Substitutions in a nanobody against the iron transporter FeoA

The starting design is a 118-residue nanobody modelled against the iron transporter FeoA, where it lies along a strand and reaches onto a nearby helix.

Starting nanobody: EVQLVESGGGLVQPGGSLTLSCAASGSTSPIDFMAWYRQAPGKKRELVAGITYQGLTLYMDSVKGRFTISRDNAKNSVYLQMNSLRAEDTAVYYCAADIDGPILRQYWGQGTLVTVSS

FeoA target: MARTVDDLQPGESGIVKKHRVHGSLGKHLREMGLINGTAIKLERRAPLGYPVEIRIQGFSLALRKEEAQAIELQ

Co-folded model of the target and the binder:
């Protein structure tokens, strides 16, 4: 089973393999460098587990479960 | 034709606050992504903050914790609350909207100037 951003613990980093985030968010993520080989860090989780706050390439963003699961790690 | 109109720019002291507003008109579809970009003199335009139709947010690191983006889907409007302003936040701020269709289209406002100075 592929490892995803959803598998990270708070404070943990991974290396992006690929992602399937759709629509405008997906386009902006690619423009920001969410591509194979880029480091991504999970900063924290909301009290109910989602959204999760991630950090990549000088940006912070909130992801729902489905987006976190769409970002596969190496 | 989609048109974006920004307002709320101005002159403010360091540590001060401003709220930028942007209203989109002419769209027959929900606006998928709305964002604020900024461009300082001699610099490239950079993404500051963005927000999806569903309310998921994105911020550049230098503004995280100081700026808050929000949107009103019923009014096709996006807002940027800027707190703890610094001189390096001085720029022309542009509203942008992405509309997803047969091709993804991005629309821009004319910009509103924010000056942070003593």
């Amino acid at each position: 089973m592929a490892r995803t951003v959803d598998d990270l613990q708070p404070g943990e980093s991974g290396i992006v393999k690929k992602h399937r985030v759709h629509g405008s968010l997906g386009k902006h993520l690619r423009e920001m460098g969410l591509i194979n080989g880029t480091a991504i860090k999970l900063e924290r989780r909301a009290p109910l587990g989602y959204p999760v706050e991630i950090r990549i390439q000088g940006f912070s963003l909130a992801l729902r479960k489905e987006e976190a699961q769409a970002i596969e790690l190496q | 034709e989609v048109q974006l109109v920004e307002s709320g720019g101005g002159l403010v002291q360091p540590g001060g606050s401003l709220t930028l507003s942007c209203a989109a008109s002419g769209s027959t579809s929900p606006i998928d992504f709305m964002a604020w970009y900024r461009q300082a003199p001699g610099k490239k335009r950079e993404l500051v903050a963005g927000i999806t139709y569903q309310g998921l947010t994105l911020y550049m690191d230098s503004v995280k914790g100081r700026f808050t983006i929000s949107r009103d889907n019923a009014k096709n409007s996006v807002y940027l609350q800027m707190n703890s302003l610094r001189a390096e936040d001085t720029a022309v701020y542009y509203c942008a909207a992405d509309i997803d269709g047969p091709i993804l289209r991005q629309y821009w406002g004319q910009g509103t100037l924010v000056t942070v100075s003593s």

All structures and binding outcomes here come from computation, and none has been measured. Residues are numbered sequentially along each chain, without an antibody numbering scheme.

The binder's Thr57 and Tyr59 in CDR2, and Asp61 in the framework, make backbone hydrogen bonds with target Ala62, Ser60 and Gly58, respectively. Binder Leu47, Leu58 and Met60 gather around target Phe59, while salt bridges join binder Asp61 to target Arg55 and binder Lys64 to target Glu53. The target helix carrying Ser24, Leu25, Lys27 and His28 meets the binder's Phe33 in CDR1, Thr52 in CDR2, and Asp98 and Leu104 in CDR3.

Each mutant is made from, and compared with, the best design so far, called the reference. The starting design is the first reference.

1. What does D98L do to a binder whose Asp98 rests against target Ser24 and hydrogen-bonds to target His28? Prediction: Computed binding goes down sharply, and the mutant cannot be placed reliably on the target. Leucine is close to aspartate in size but has no polar side-chain atoms, so losing the bond to the histidine is a plausible cause.

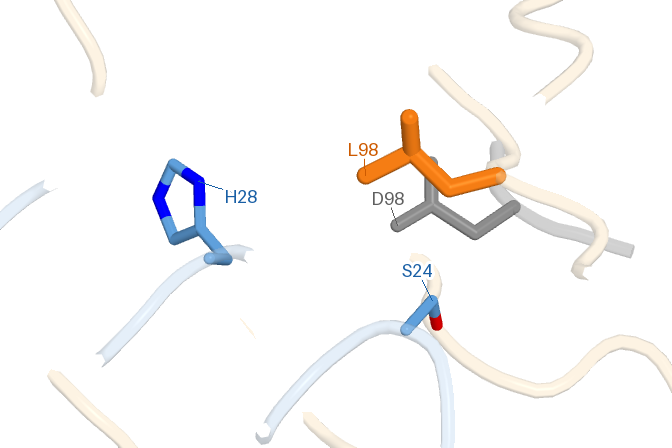
D98L beside target Ser24 and His28, with the old side chain in gray, the new one in orange and target residues in blue. These views use one predicted model apiece and draw its polar contacts as dashes; the discussion ignores those that don't recur across predictions.

2. Binder Thr57 holds target Ala62 through a backbone hydrogen bond. What happens when T57G removes its side chain? Prediction: The mutant scores above the reference and takes its place. The backbone bond survives, binder Gln54 now meets target Arg64, and binder Leu56 gains contact with target Pro51 and Ala62. Removing the branched threonine may let CDR2 settle more closely against the target.

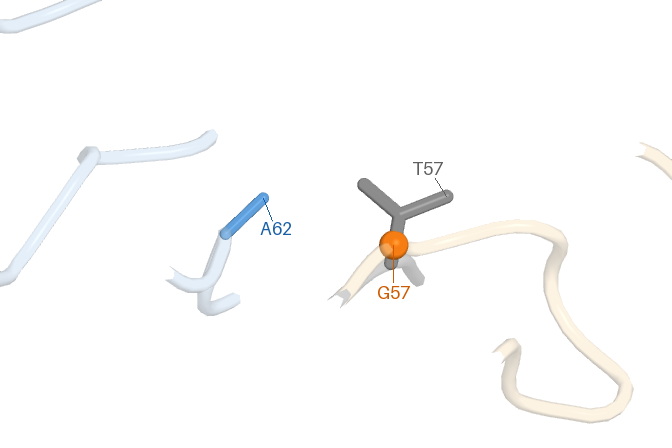
T57G shown with target Ala62.

3. Binder Phe33 lies against the target helix at His28. How does F33H, which supplies a smaller, more polar ring, fare? Prediction: The substitution is predicted to impair binding severely. No dependable bound arrangement emerges, so new contacts cannot be assigned. The position may need a hydrophobic surface that histidine does not offer.

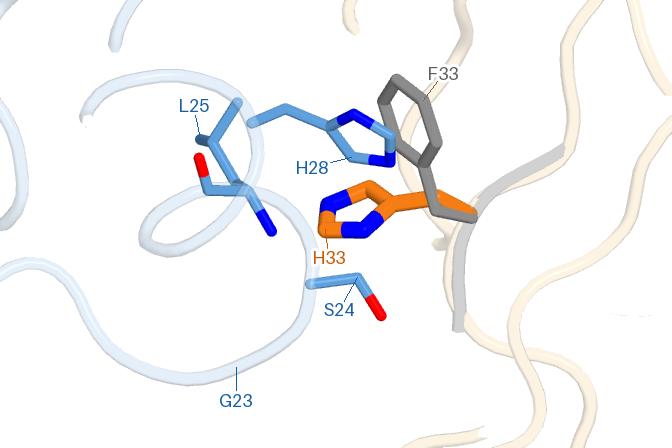
F33H laid onto the earlier design's pose, with target Gly23, Ser24, Leu25 and His28.

4. Binder Tyr59 pairs its backbone with that of target Ser60. What follows from Y59G? Prediction: Computed binding goes down, although the backbone bond remains. Binder Asp32 loses its hydrogen bonds to target Ser24, and binder Gln54 leaves target Arg64. In exchange, binder Asp100 reaches target Gly23 and Ser24, and binder Asp61 bonds to target Ser60. Glycine may loosen a strand that tyrosine keeps in shape, with effects across the interface.

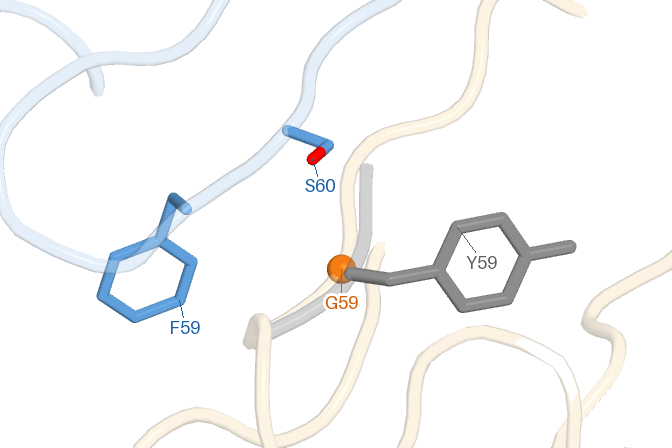
Y59G shown with target Phe59 and Ser60.

5. D98S puts a short hydroxyl side chain where binder Asp98 meets target Ser24 and His28. What is the effect? Prediction: This mutant scores far below the reference, and its position on the target is uncertain. Polarity alone seems insufficient, perhaps because serine lacks the reach and charge with which aspartate engages the histidine.

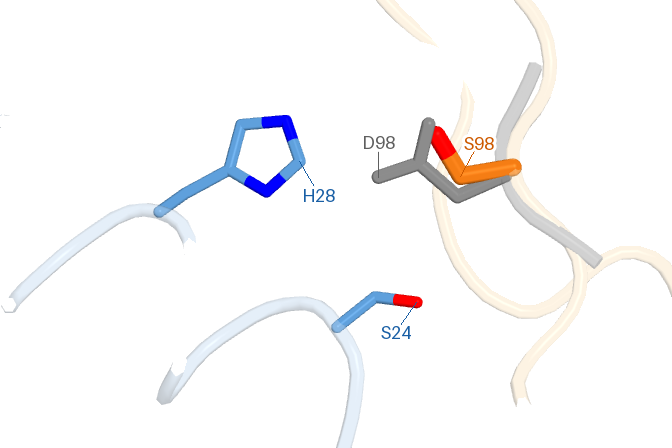
D98S beside target Ser24 and His28.

6. Binder Gly57 has only its backbone bond to target Ala62. What comes of adding a long, flexible side chain with G57M? Prediction: Modelled binding is reduced. Methionine keeps the backbone bond but finds no contact of its own, and binder Leu56 loses touch with target Pro51. The side chain appears to disturb its neighbour without giving anything back.

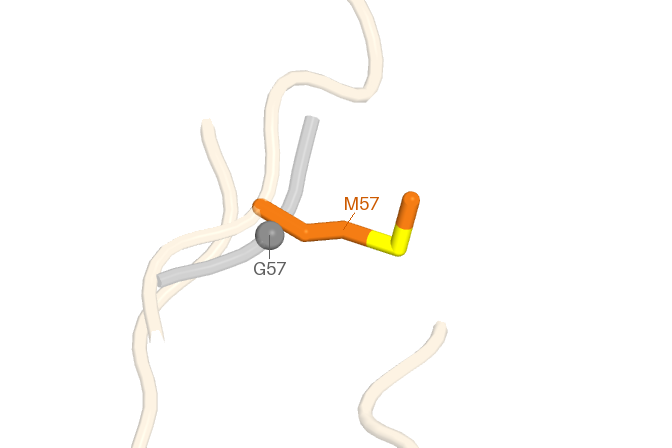
G57M, with no target residue near enough to be drawn.

7. In the reference, binder Gln54 leans against target Arg64. How does Q54G change things? Prediction: Computed binding goes down. Glycine makes only glancing contact with the arginine, which suggests that the glutamine side chain supplies useful packing at this end of CDR2.

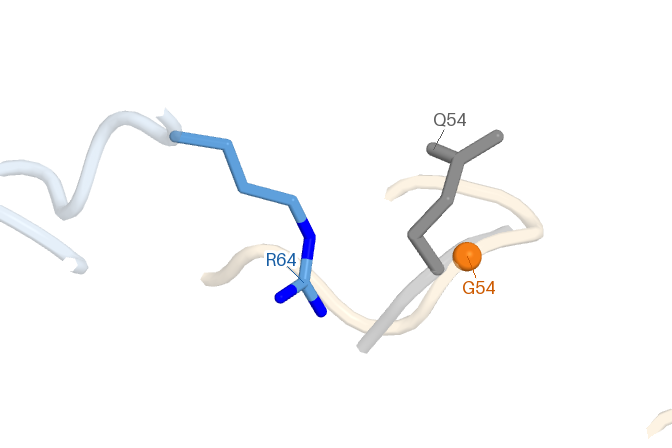
Q54G beside target Arg64.

8. Binder Leu56 nestles among target Pro51, Ala62, Leu63 and Arg64. What does the aromatic ring of L56F do there? Prediction: The mutant scores below the reference. Phenylalanine retains target Pro51, Ala62 and Arg64 but misses Leu63. A flat, rigid ring probably follows this surface less well than leucine's forked tip.

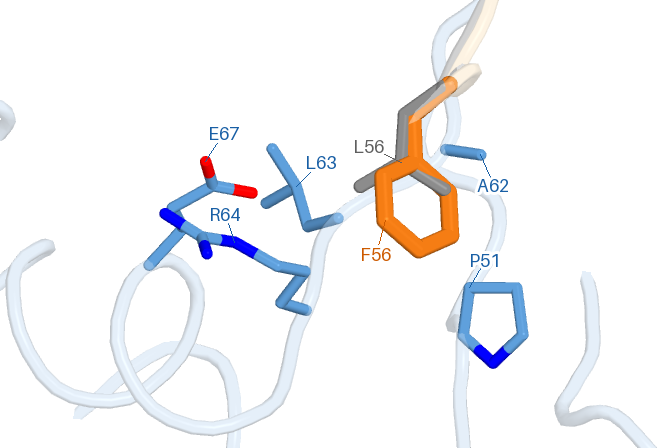
L56F among target Pro51, Ala62, Leu63, Arg64 and Glu67.

9. What if Q54S shortens binder Gln54, the neighbour of target Arg64, while keeping it polar? Prediction: The substitution is predicted to impair binding. Serine hardly reaches the arginine, and binder Leu56 slips away from target Pro51. Taken with the glycine mutant, this points to side-chain length as the likely asset of glutamine.

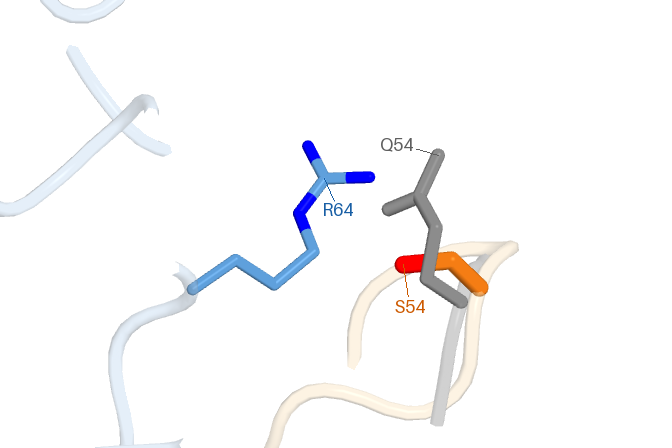
Q54S beside target Arg64.

10. L56V places a shorter aliphatic residue where binder Leu56 touches target Pro51, Ala62, Leu63 and Arg64. How does it compare? Prediction: Modelled binding is reduced. Valine keeps target Arg64 and picks up target Leu25, but gives up the rest. Since a larger and a smaller hydrophobic residue both fall short, shape seems to matter here as well as hydrophobicity.

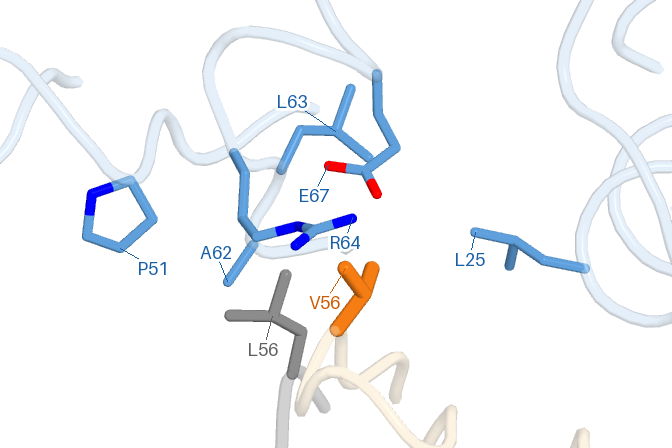
L56V among target Leu25, Pro51, Ala62, Leu63, Arg64 and Glu67.

11. Binder Pro30, in CDR1, has no lasting contact with the target. Does P30I make a difference? Prediction: Computed binding is essentially unchanged, and the reference keeps proline. Isoleucine finds no stable partner either, so the position probably lies outside the working interface.

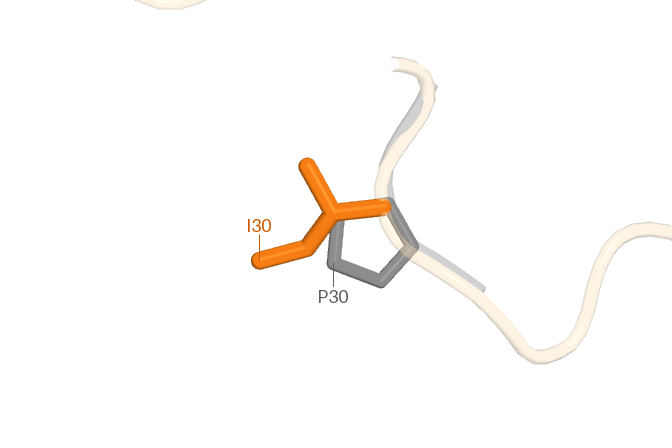
P30I, with no target residue near enough to be drawn.

12. Binder Leu104 sits against target Ser24 and Lys27. What is the result of L104P? Prediction: The mutant scores about level with the reference and is not carried forward. Proline has no persistent contact with the target, so the leucine's packing apparently adds little. A contact seen in a model need not be an important one.

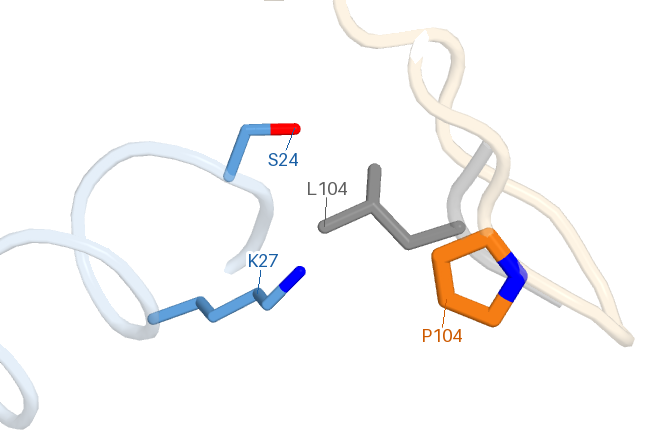
L104P shown with target Ser24 and Lys27.

13. G57W puts the largest side chain on binder Gly57, whose backbone bonds to target Ala62. How does the design respond? Prediction: Computed binding goes up markedly, and this mutant becomes the reference. Tryptophan keeps the backbone bond and spreads over target Glu53, Ser60, Leu61 and Ala62. At the helix, binder Asp100 takes over from binder Asp32 in hydrogen-bonding to target Ser24, and also touches target Gly23. The broad, rigid ring likely helps by covering strand surface that methionine does not engage, though the shift at the helix may contribute.

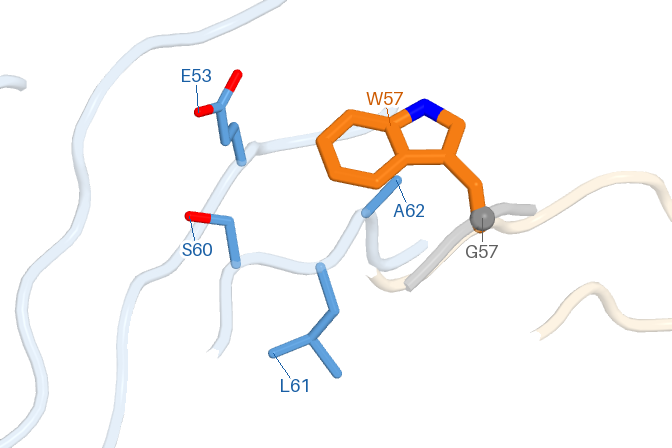
G57W shown with target Glu53, Ser60, Leu61 and Ala62.

14. Binder Leu58 contacts target Met32, Phe59 and Leu61. What happens with L58H? Prediction: This mutant scores below the reference. Histidine still meets target Met32 and Leu61 but loses Phe59. The patch is hydrophobic, and burying a polar ring against it probably carries a cost that leucine avoids.

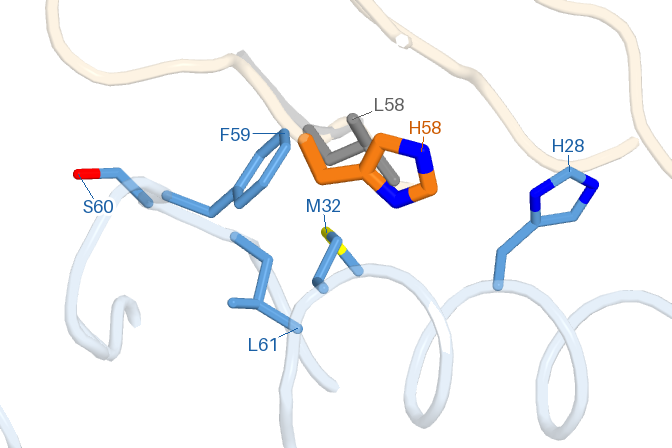
L58H among target His28, Met32, Phe59, Ser60 and Leu61.

15. What does F33N do, exchanging the ring of binder Phe33, which lies against target His28, for a small amide? Prediction: Modelled binding is greatly reduced. Asparagine hydrogen-bonds to target Ser24 but leaves His28, and binder Asp100 loses its hold on target Gly23 and Ser24. As with histidine, a polar group seems a poor replacement for hydrophobic packing here, even when it finds a partner.

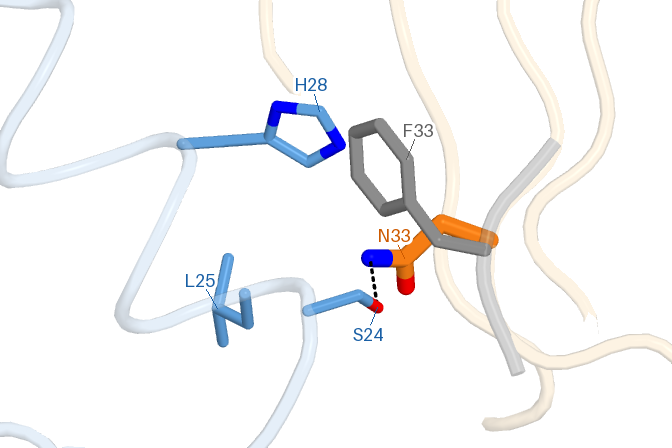
F33N beside target Ser24, Leu25 and His28.

16. F33M trades the same binder ring, next to target His28, for a flexible nonpolar chain. Where does this mutant stand? Prediction: It scores about the same as the reference, which retains Phe33. Methionine touches target Leu25 and His28. Binder Asp100 lets go of target Gly23 and Ser24, while binder Asp32 and Asp98 gain hydrogen bonds to that serine. Hydrophobic bulk thus appears to matter more than aromaticity.

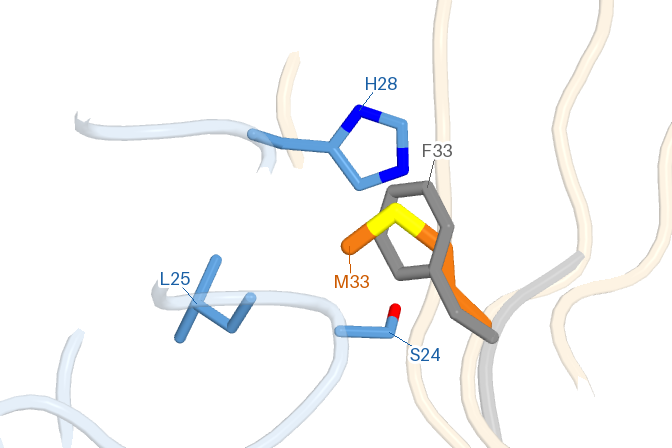
F33M beside target Ser24, Leu25 and His28.

17. Binder Asp98 still touches target Ser24 and bonds to target His28. How does D98S behave now that the binder carries Trp57? Prediction: Computed binding goes down, though less steeply than when this substitution is made alongside Gly57. Serine only grazes both target residues, and binder Tyr37 forms a hydrogen bond to target His28. That bond, or the added packing from tryptophan, may cushion the loss.

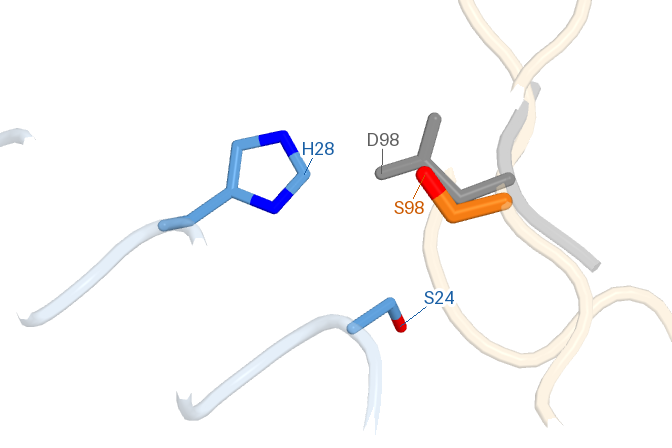
D98S shown with target Ser24 and His28.

18. Binder Trp57 covers target Glu53, Ser60, Leu61 and Ala62. What follows when W57Q puts a polar chain there? Prediction: The mutant scores far below the reference. Only the backbone bond to target Ala62 remains at this position. Every residue tried here makes that bond, so tryptophan's advantage most likely comes from the packing of its ring.

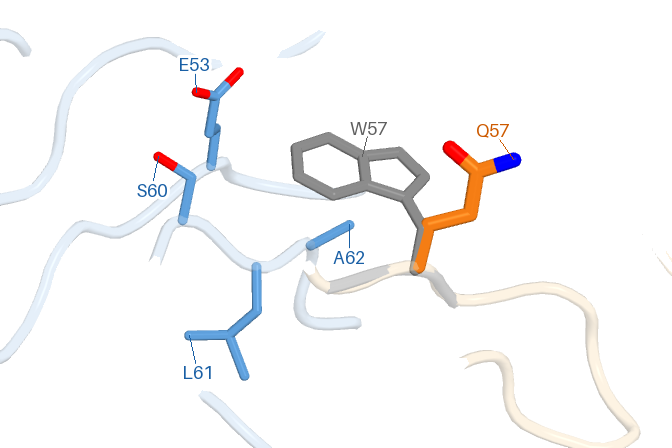
W57Q shown with target Glu53, Ser60, Leu61 and Ala62.

19. D98I brings a branched hydrophobic residue to where binder Asp98 contacts target Ser24 and hydrogen-bonds to target His28. What is the outcome? Prediction: The substitution is predicted to impair binding heavily. Isoleucine touches both target residues but cannot make the hydrogen bond, and binder Leu56 loses contact with target Ala62. Filling the space apparently does not replace aspartate's polar interaction.

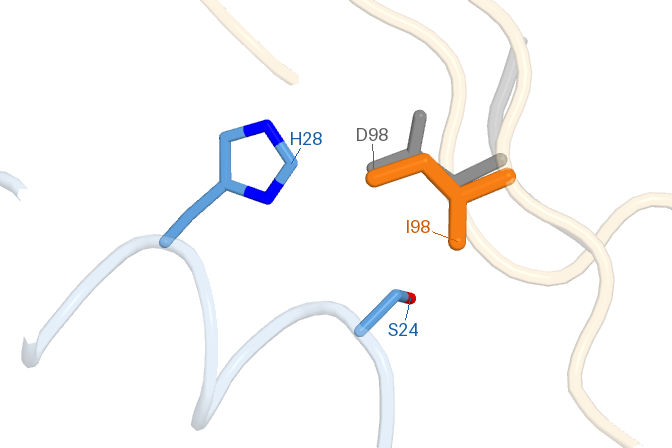
D98I beside target Ser24 and His28.

The best design overall is mutant 13. It differs from the start only by T57W, reached by way of glycine. Its predicted binding is greatly improved over that of the starting design, and its interface is modelled with confidence.

Final nanobody: EVQLVESGGGLVQPGGSLTLSCAASGSTSPIDFMAWYRQAPGKKRELVAGITYQGLWLYMDSVKGRFTISRDNAKNSVYLQMNSLRAEDTAVYYCAADIDGPILRQYWGQGTLVTVSS

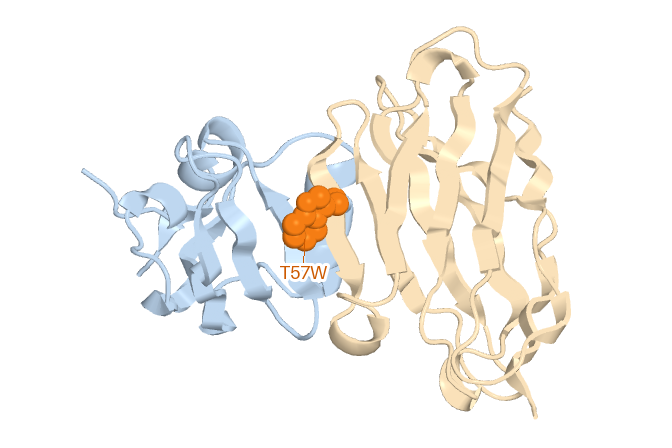
The whole final complex, with the target in pale blue, the binder in pale orange and the side chain introduced by T57W as orange spheres.

Along the FeoA strand, the predictions favor a binder that pairs backbone to backbone and adds well-fitted side chains. Tryptophan is the best residue tried at binder position 57, where it covers target Glu53 and Ser60 through Ala62. Leucine is preferred at binder position 56, apparently for its shape, and at 58, where it faces the hydrophobic target residues Met32, Phe59 and Leu61. Binder Gln54 and Tyr59 are favored over the small residues tried in their place. The framework salt bridges persist in the final model, but no mutant tests their worth.

At the helix, the predictions favor meeting target His28 with both a sizeable hydrophobic residue at binder position 33, either phenylalanine or methionine, and a hydrogen-bonding aspartate at binder position 98. Binder positions 30 and 104 each tolerate the substitution tried. The binder changes to avoid, on these predictions, are polar residues at 33 or 58, hydrophobic residues or serine at 98, valine or phenylalanine at 56, short residues at 54, glycine at 59, and flexible chains at 57 that leave the target strand uncovered.